A tryptophan lies on the β-sheet face of CyaY, an iron-sulfur cluster assembly protein from Burkholderiales, with nonpolar, polar and charged side chains around it. This surface is the target of a 92-residue minibinder, which meets it with two helices and a loop.

Target sequence: MNDLPQTDYLSLADAMLSRVEAAADAVDIDSKREGSVLTLELDNDEKIIINLQAPLQELWLASKSGAHHFRYGAGQWLDTRSGLRFEDLVQQAVRQQGGPLLAPL

Starting binder: SKYAEMIVEGLHDIVTYLAEKVGPEQAKYAIILSPFVLINLGYDVKTKKIDTSKKALRKVIEKLKKAEKEKPKFAIAARKIIKLLEEVIAKQ

Predicted complex (target, then binder):
């Protein structure tokens, strides 16, 4: 049973979205938060979508290279399919869509 | 359950497909519809169970058809999710 209490999930997931907002702001990438959805707005109308998928206790990332779905475990948000870290995949998405790398998450 | 896993993985696959083939903005609508589907199938965060019966799945399909008509921006995502749920029904 690797489930978190829902309040812990929400705290951890919201904290990560806030860190992404701050890291994007540090490099002048606009962001827009609409409830559970955070959108990074890159200069060329490129967008990256990050979402708190609360029923599944997941964090979702969608970019033009595809999508990834993360669960929290052992202090990390890890992709449920590849095992890669959220921080690495969000930076990869920003780079692939022509933005400056985010400040360290 | 096998069918619950099919639905969750199917939602993941739909978001991935739309992000890659149409764009992240279109994937956003599937992202928004995913918790709508899970909640309407009776997903409980404490038990982590959903109702995968044919009756429950048909009920959600009808709600998605209504959402498609009322909010055209959701239409592509809704149609793909409807097809996923119909496939789950067919395999039962």
């Amino acid at each position: 049973m690797n489930d978190l209490p829902q309040t812990d999930y929400l705290s951890l997931a919201d904290a990560m979205l806030s860190r992404v907002e701050a890291a994007a702001d540090a490099v002048d990438i606009d962001s827009k938060r609409e409830g559970s959805v955070l959108t990074l707005e890159l200069d060329n109308d490129e967008k990256i979508i990050i979402n708190l998928q609360a029923p599944l206790q997941e964090l979702w990332l969608a970019s033009k290279s595809g999508a990834h779905h993360f669960r929290y475990g052992a202090g990390q948000w890890l992709d449920t399919r590849s095992g890669l870290r959220f921080e690495d995949l969000v930076q990869q998405a920003v780079r692939q869509q022509g933005g400056p790398l985010l400040a360290p998450l | 359950s096998k069918y619950a896993e099919m639905i969750v993985e199917g939602l993941h696959d739909i978001v991935t497909y739309l992000a890659e083939k149409v764009g992240p903005e279109q994937a956003k609508y599937a992202i928004i519809l995913s918790p709508f589907v899970l909640i309407n199938l009776g997903y409980d965060v404490k038990t982590k169970k959903i109702d995968t019966s044919k009756k429950a799945l048909r009920k959600v399909i009808e709600k998605l058809k209504k959402a498609e008509k009322e909010k055209p921006k959701f239409a592509i995502a809704a149609r793909k999710i409807i097809k996923l749920l119909e496939e789950v029904i067919a395999k039962q």

Nothing here has been measured: the structures and all effects on binding are a model's predictions. Every mutation is in the binder, and each mutant is built on, and compared with, the best design so far.

## Mutant 1

Problem: In helix 2, binder I31 rests against target I49, N51 and W60 and has a backbone hydrogen bond with Q53. What does I31→M do?

Solution: The modelled interface improves, and M31 is carried forward. Methionine keeps those contacts and also reaches target A62, suggesting that a longer, flexible nonpolar chain fits this patch more fully. Among other shifts, binder H12 loses its contacts with target E58 and W60.

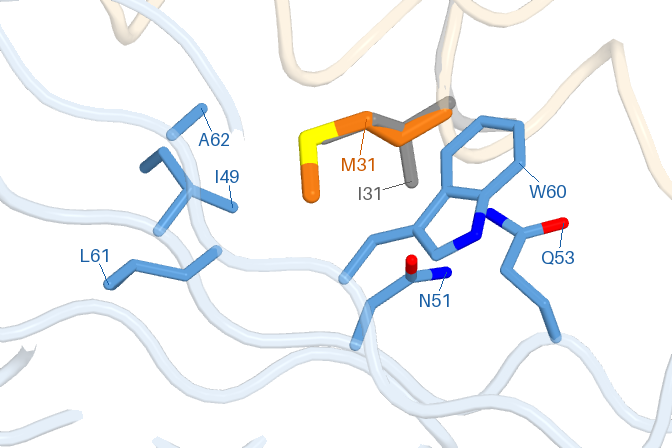
I31→M, with the old side chain gray, the new one orange, and target residues including I49, W60 and A62 blue. The close-ups each come from a single predicted structure, whose polar contacts are dashed; the text follows the consensus of the predictions, so the two can differ.

## Mutant 2

Problem: Binder V8, in helix 1, touches target L56, while S34, in helix 2, touches target W60. How does V8→L + S34→A fare?

Solution: It ranks worse and is dropped. A34 still meets W60, but L8 only grazes L56, and binder E9 loses its salt bridge with target R81. That loss may be the cost, though neither mutation can be singled out.

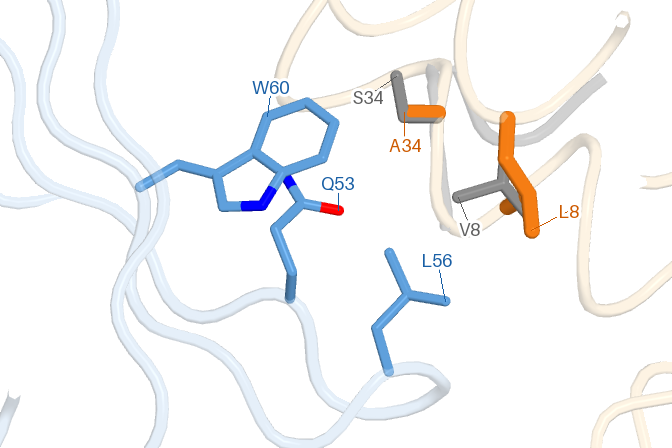
V8→L + S34→A beside target Q53, L56 and W60.

## Mutant 3

Problem: Binder E25, in helix 2, lies against target K47. What follows from E25→D, which keeps the charge on a shorter chain?

Solution: The mutation is predicted to impair binding, so E25 stays. D25 forms a salt bridge with K47 in place of the packing contact. Glutamate's extra methylene may be worth more here than an ion pair.

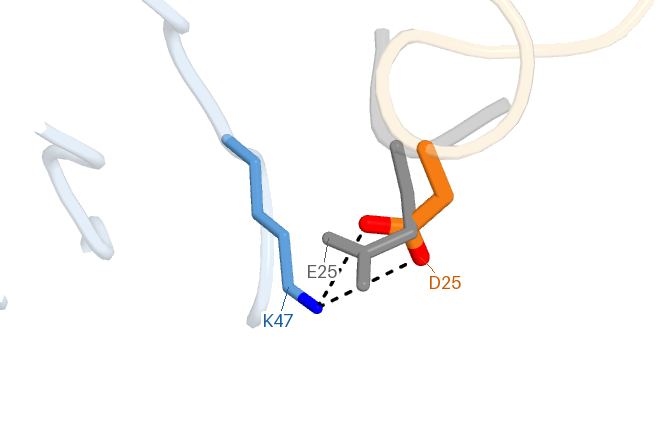
E25→D beside target K47.

## Mutant 4

Problem: Binder H12, in helix 1, now touches only target H69. What is the effect of H12→K?

Solution: This is a predicted gain, and K12 is kept. Lysine retains H69, lies against target W60 and forms a salt bridge with target E58. It probably suits the spot by offering both a hydrocarbon stem for the rings and a positive tip for the carboxylate.

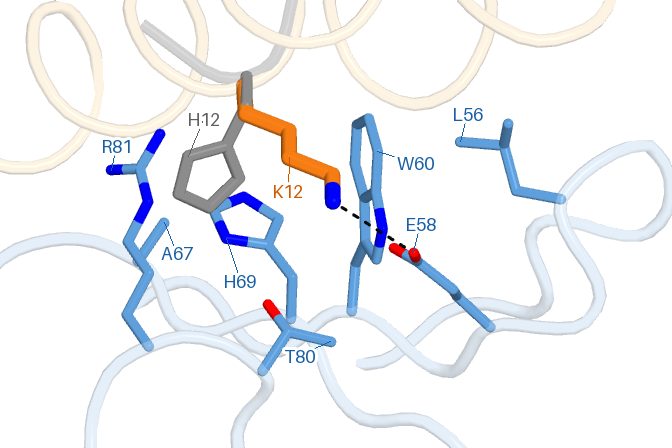
H12→K among target E58, W60 and H69.

## Mutant 5

Problem: Binder K12 pairs with target E58 and leans on W60 and H69. How does K12→N compare?

Solution: It ranks far worse, and lysine remains. Asparagine still touches both rings but, being short and neutral, makes no salt bridge with E58, which likely explains the drop. A new bridge between binder K28 and target E34 does not make up for it.

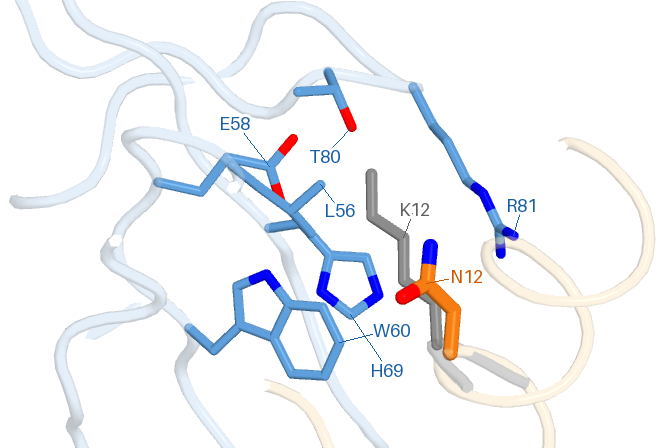
K12→N with target E58, W60 and H69.

## Mutant 6

Problem: In the binder's loop, V45 touches target Q57. What happens with the much bulkier V45→W?

Solution: Predicted binding is about the same, so V45 stays. Tryptophan contacts target P5 and Q6 instead, apparently trading one peripheral contact for others of similar worth.

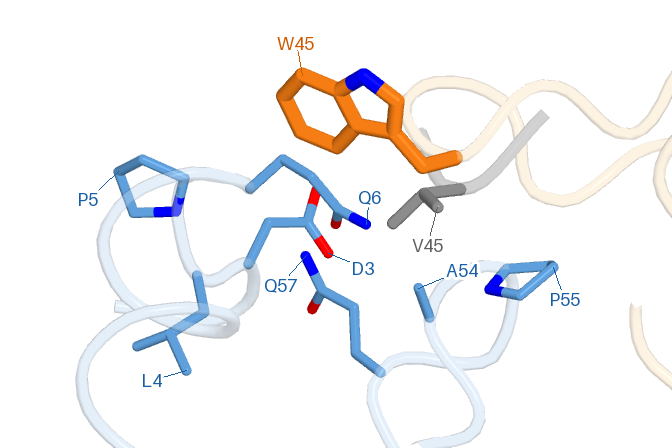
V45→W near target P5, Q6 and Q57.

## Mutant 7

Problem: Binder V45 meets target Q57, and its loop neighbor K46 just brushes target D3. What does V45→A + K46→E do?

Solution: The ranking hardly moves, and neither mutation is kept. Neither new residue holds a steady contact with the target, which suggests that this stretch of loop contributes little.

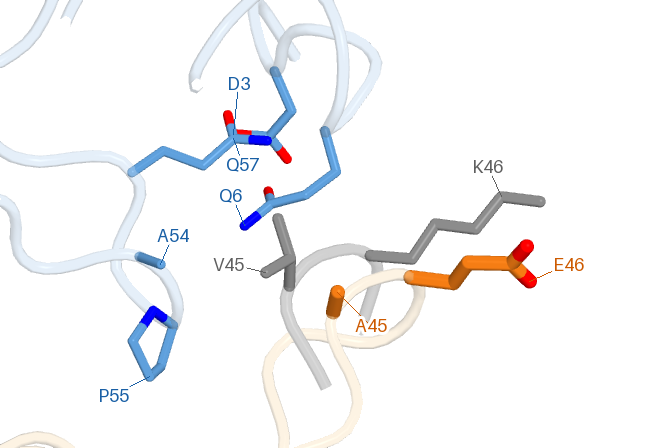
V45→A + K46→E near target D3 and Q57.

## Mutant 8

Problem: Binder P35, in helix 2, sits against target P55. How does P35→E fare?

Solution: There is no clear predicted gain or loss, and the mutation is set aside. Glutamate touches P55 as proline does, and its charge finds no partner.

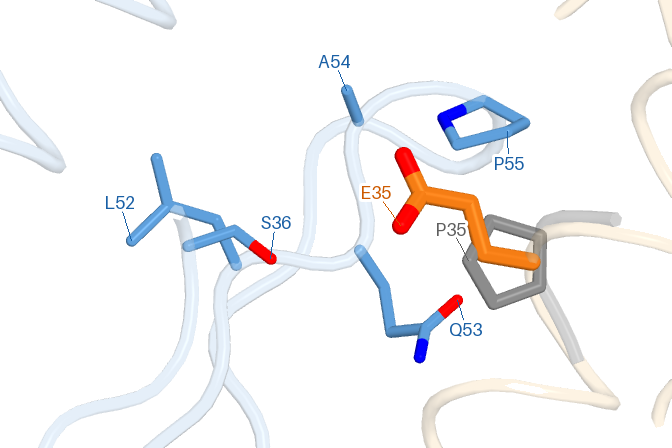
P35→E beside target Q53, A54 and P55.

## Mutant 9

Problem: Binder K12 spans target W60, H69 and E58. What is the effect of K12→T?

Solution: The modelled interface deteriorates sharply, so K12 is retained. Threonine, like asparagine, keeps the ring contacts and gives up the E58 salt bridge. Together, the two mutants point to that charge pair as lysine's main contribution.

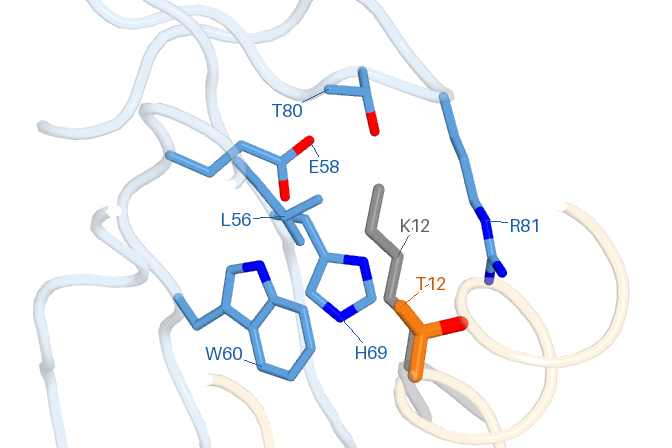
K12→T among target E58, W60 and H69.

## Mutant 10

Problem: Binder M31 covers target I49, N51, W60 and A62, with a backbone hydrogen bond to Q53. What follows from M31→N?

Solution: The predicted loss is large, and M31 stays. Asparagine touches and hydrogen-bonds to N51 but loses the other partners. One polar bond seems a poor exchange for covering a largely nonpolar patch.

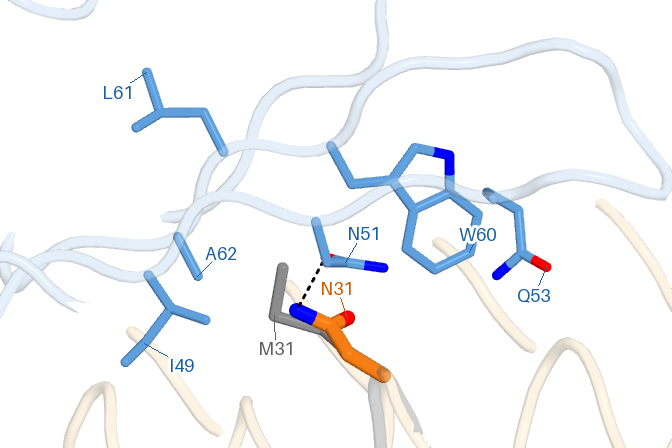
M31→N with target I49, N51, W60 and A62.

## Mutant 11

Problem: Y43, in the binder's loop, rests on target P55 and L56. How does Y43→S compare?

Solution: It ranks about level and is not adopted. Serine scarcely reaches P55, while binder E25 gains a salt bridge with target K47. Either the ring contributes little or the new bridge offsets its removal.

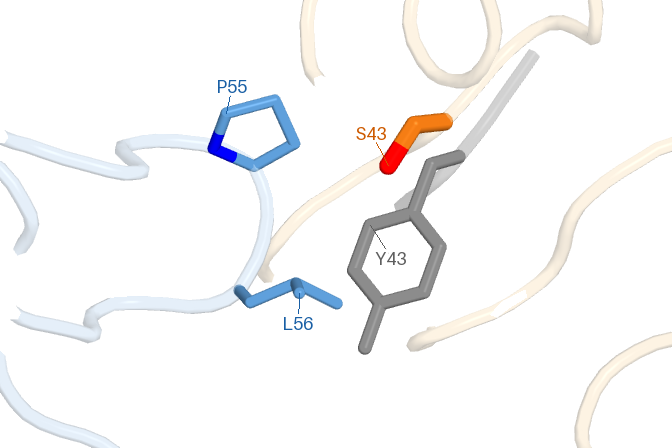
Y43→S beside target P55 and L56.

## Mutant 12

Problem: Binder P35 touches target P55, whereas I50, in the binder's loop, has no lasting target contact. What does P35→Y + I50→A do?

Solution: The pair is predicted to stabilize the complex, and both mutations are carried forward. Y35 keeps P55 and adds a backbone hydrogen bond with target Q53, while A50 stays out of contact. In the loop, binder V45 gains target L56, binder K46 pairs with target D3, and binder Y43 leaves P55. Removing proline may relax helix 2, or alanine may let the loop resettle, but the credit cannot be divided.

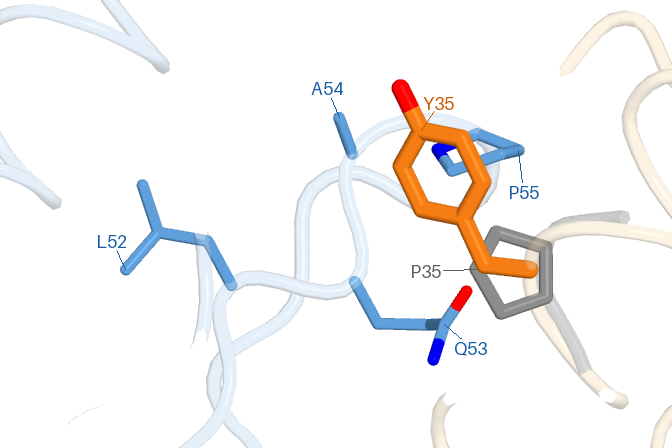
P35→Y beside target Q53, A54 and P55.

## Mutant 13

Problem: Binder Y43 now touches only target L56. What happens with Y43→R?

Solution: Predicted binding is essentially unchanged, and Y43 stays. Arginine reaches both target P55 and L56, but binder Y35 loses its bond to target Q53, and binder K46 its bridge to target D3. These shifts may cancel, or each may matter little.

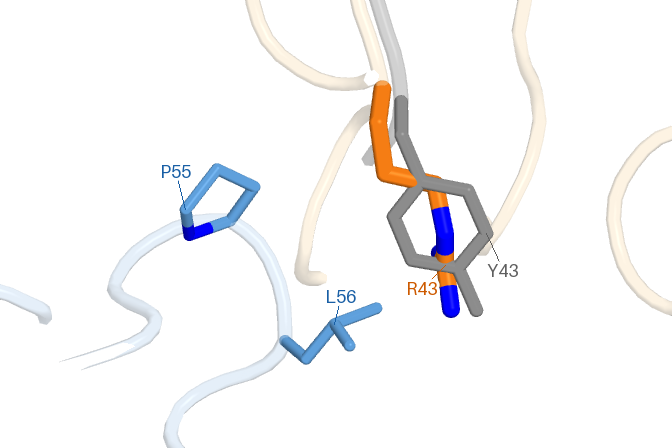
Y43→R with target P55 and L56.

## Mutant 14

Problem: Binder K28, in helix 2, lies across target V37 and I49. How does K28→Q fare?

Solution: It ranks alongside the best design so far, which keeps K28. Glutamine holds I49 and lets go of V37, so a positive charge seems optional here. Among other shifts, binder K12 gains a hydrogen bond to target T80, and binder Y35 again loses its bond to target Q53.

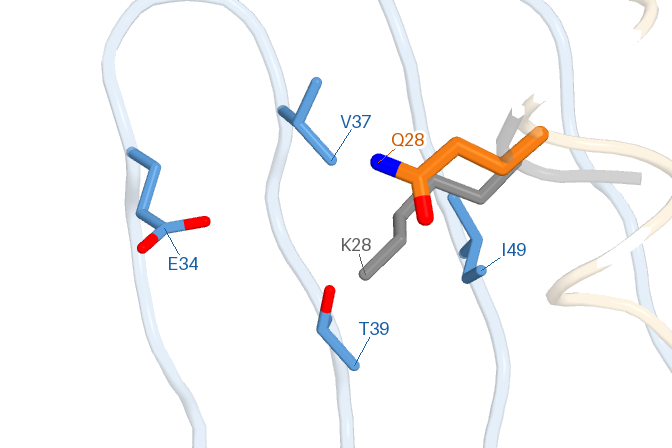
K28→Q near target E34, V37 and I49.

## Mutant 15

Problem: In helix 2, binder S34 touches target W60, and binder I39 touches target P55. What is the effect of S34→E + I39→Q?

Solution: The modelled interface neither improves nor deteriorates appreciably, and the pair is left behind. The new glutamate only skims target Q53 and W60, and the glutamine only skims P55. Neither original contact appears essential.

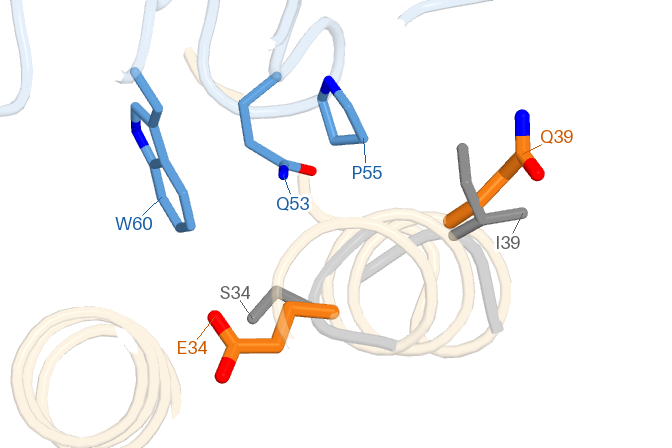
S34→E + I39→Q beside target Q53, P55 and W60.

## Mutant 16

Problem: Binder E9, in helix 1, forms a salt bridge with target R81, and binder S34 meets target W60. What follows from E9→T + S34→Q?

Solution: The pair is predicted to destabilize the complex and is discarded. Q34 still touches W60, but T9 has no steady partner, and binder M31 slips off target L61, a contact it has in the best design so far. As in mutant 2, the lost R81 bridge is a plausible cause, though neither mutation is tested alone.

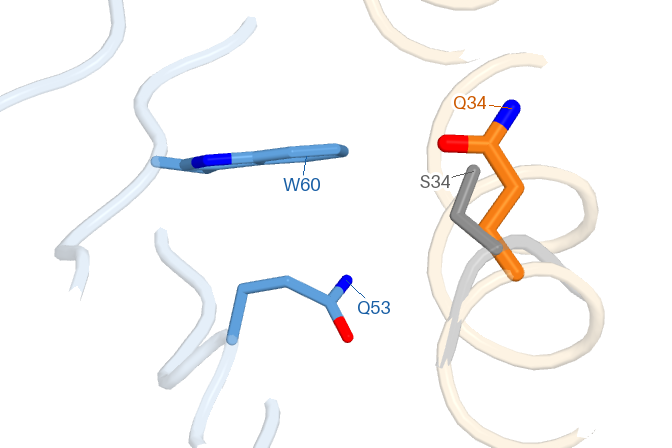
S34→Q beside target Q53 and W60.

## Mutant 17

Problem: Binder Y35 lies against target P55 and has a backbone hydrogen bond with Q53. How does Y35→S compare?

Solution: The two rank about equally, so Y35 remains. Serine preserves both contacts and adds a side-chain hydrogen bond to Q53. The aromatic ring is therefore unlikely to be the sole source of the predicted gain in mutant 12.

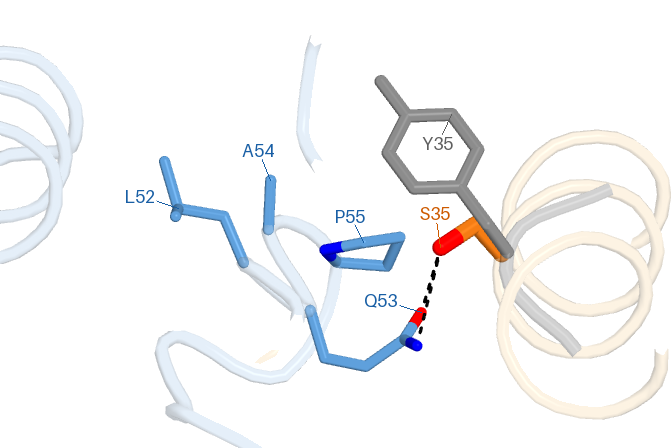
Y35→S with target Q53 and P55.

## Mutant 18

Problem: Binder E20, in helix 1, rests on the target loop at S65 and G66. What does E20→L do?

Solution: It makes little predicted difference, and E20 stays. Leucine touches the same two residues, which probably offer neither a charge to pair with nor a nonpolar pocket to fill.

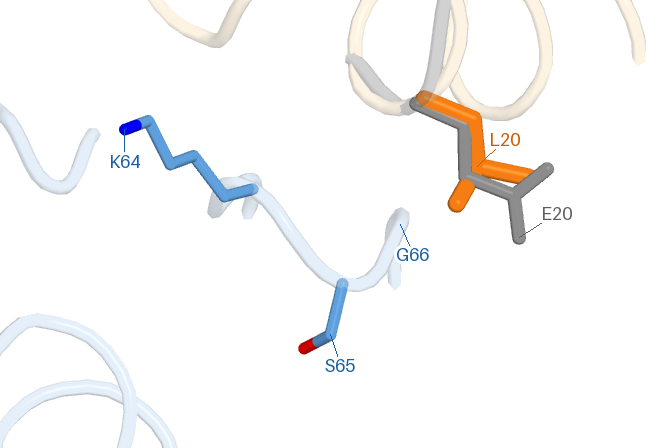
E20→L beside target K64, S65 and G66.

## The resulting design

The best design overall is mutant 12, which carries H12→K + I31→M + P35→Y + I50→A and ranks far better than the start.

Final binder: SKYAEMIVEGLKDIVTYLAEKVGPEQAKYAMILSYFVLINLGYDVKTKKADTSKKALRKVIEKLKKAEKEKPKFAIAARKIIKLLEEVIAKQ

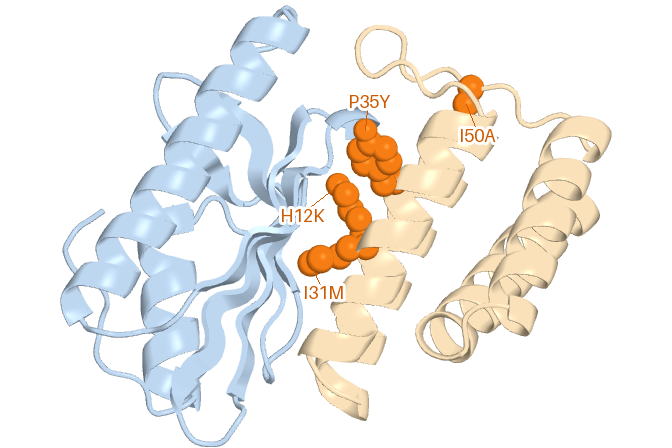
The whole final complex, with the target pale blue, the binder pale orange and the side chains that differ from the start as orange spheres.

The predictions favor a binder anchored at two positions around target W60. Binder position 12 does best with a long, positive side chain, lysine, that lies along W60 and H69 and reaches target E58. Position 31 does best with a flexible nonpolar one, methionine, spread over target I49, N51, W60, L61 and A62. Short polar residues at either position bring the largest predicted losses and are the main thing to avoid.

The predictions also favor glutamate over aspartate at binder position 25, next to target K47. Less certainly, they favor glutamate at position 9, paired with target R81. Tyrosine at 35 with alanine at 50 is a predicted gain as a combination, and serine serves about as well at 35. Binder positions 20, 28, 39, 43, 45 and 46 tolerate the mutations tried, with little predicted reward for changing their bulk or charge.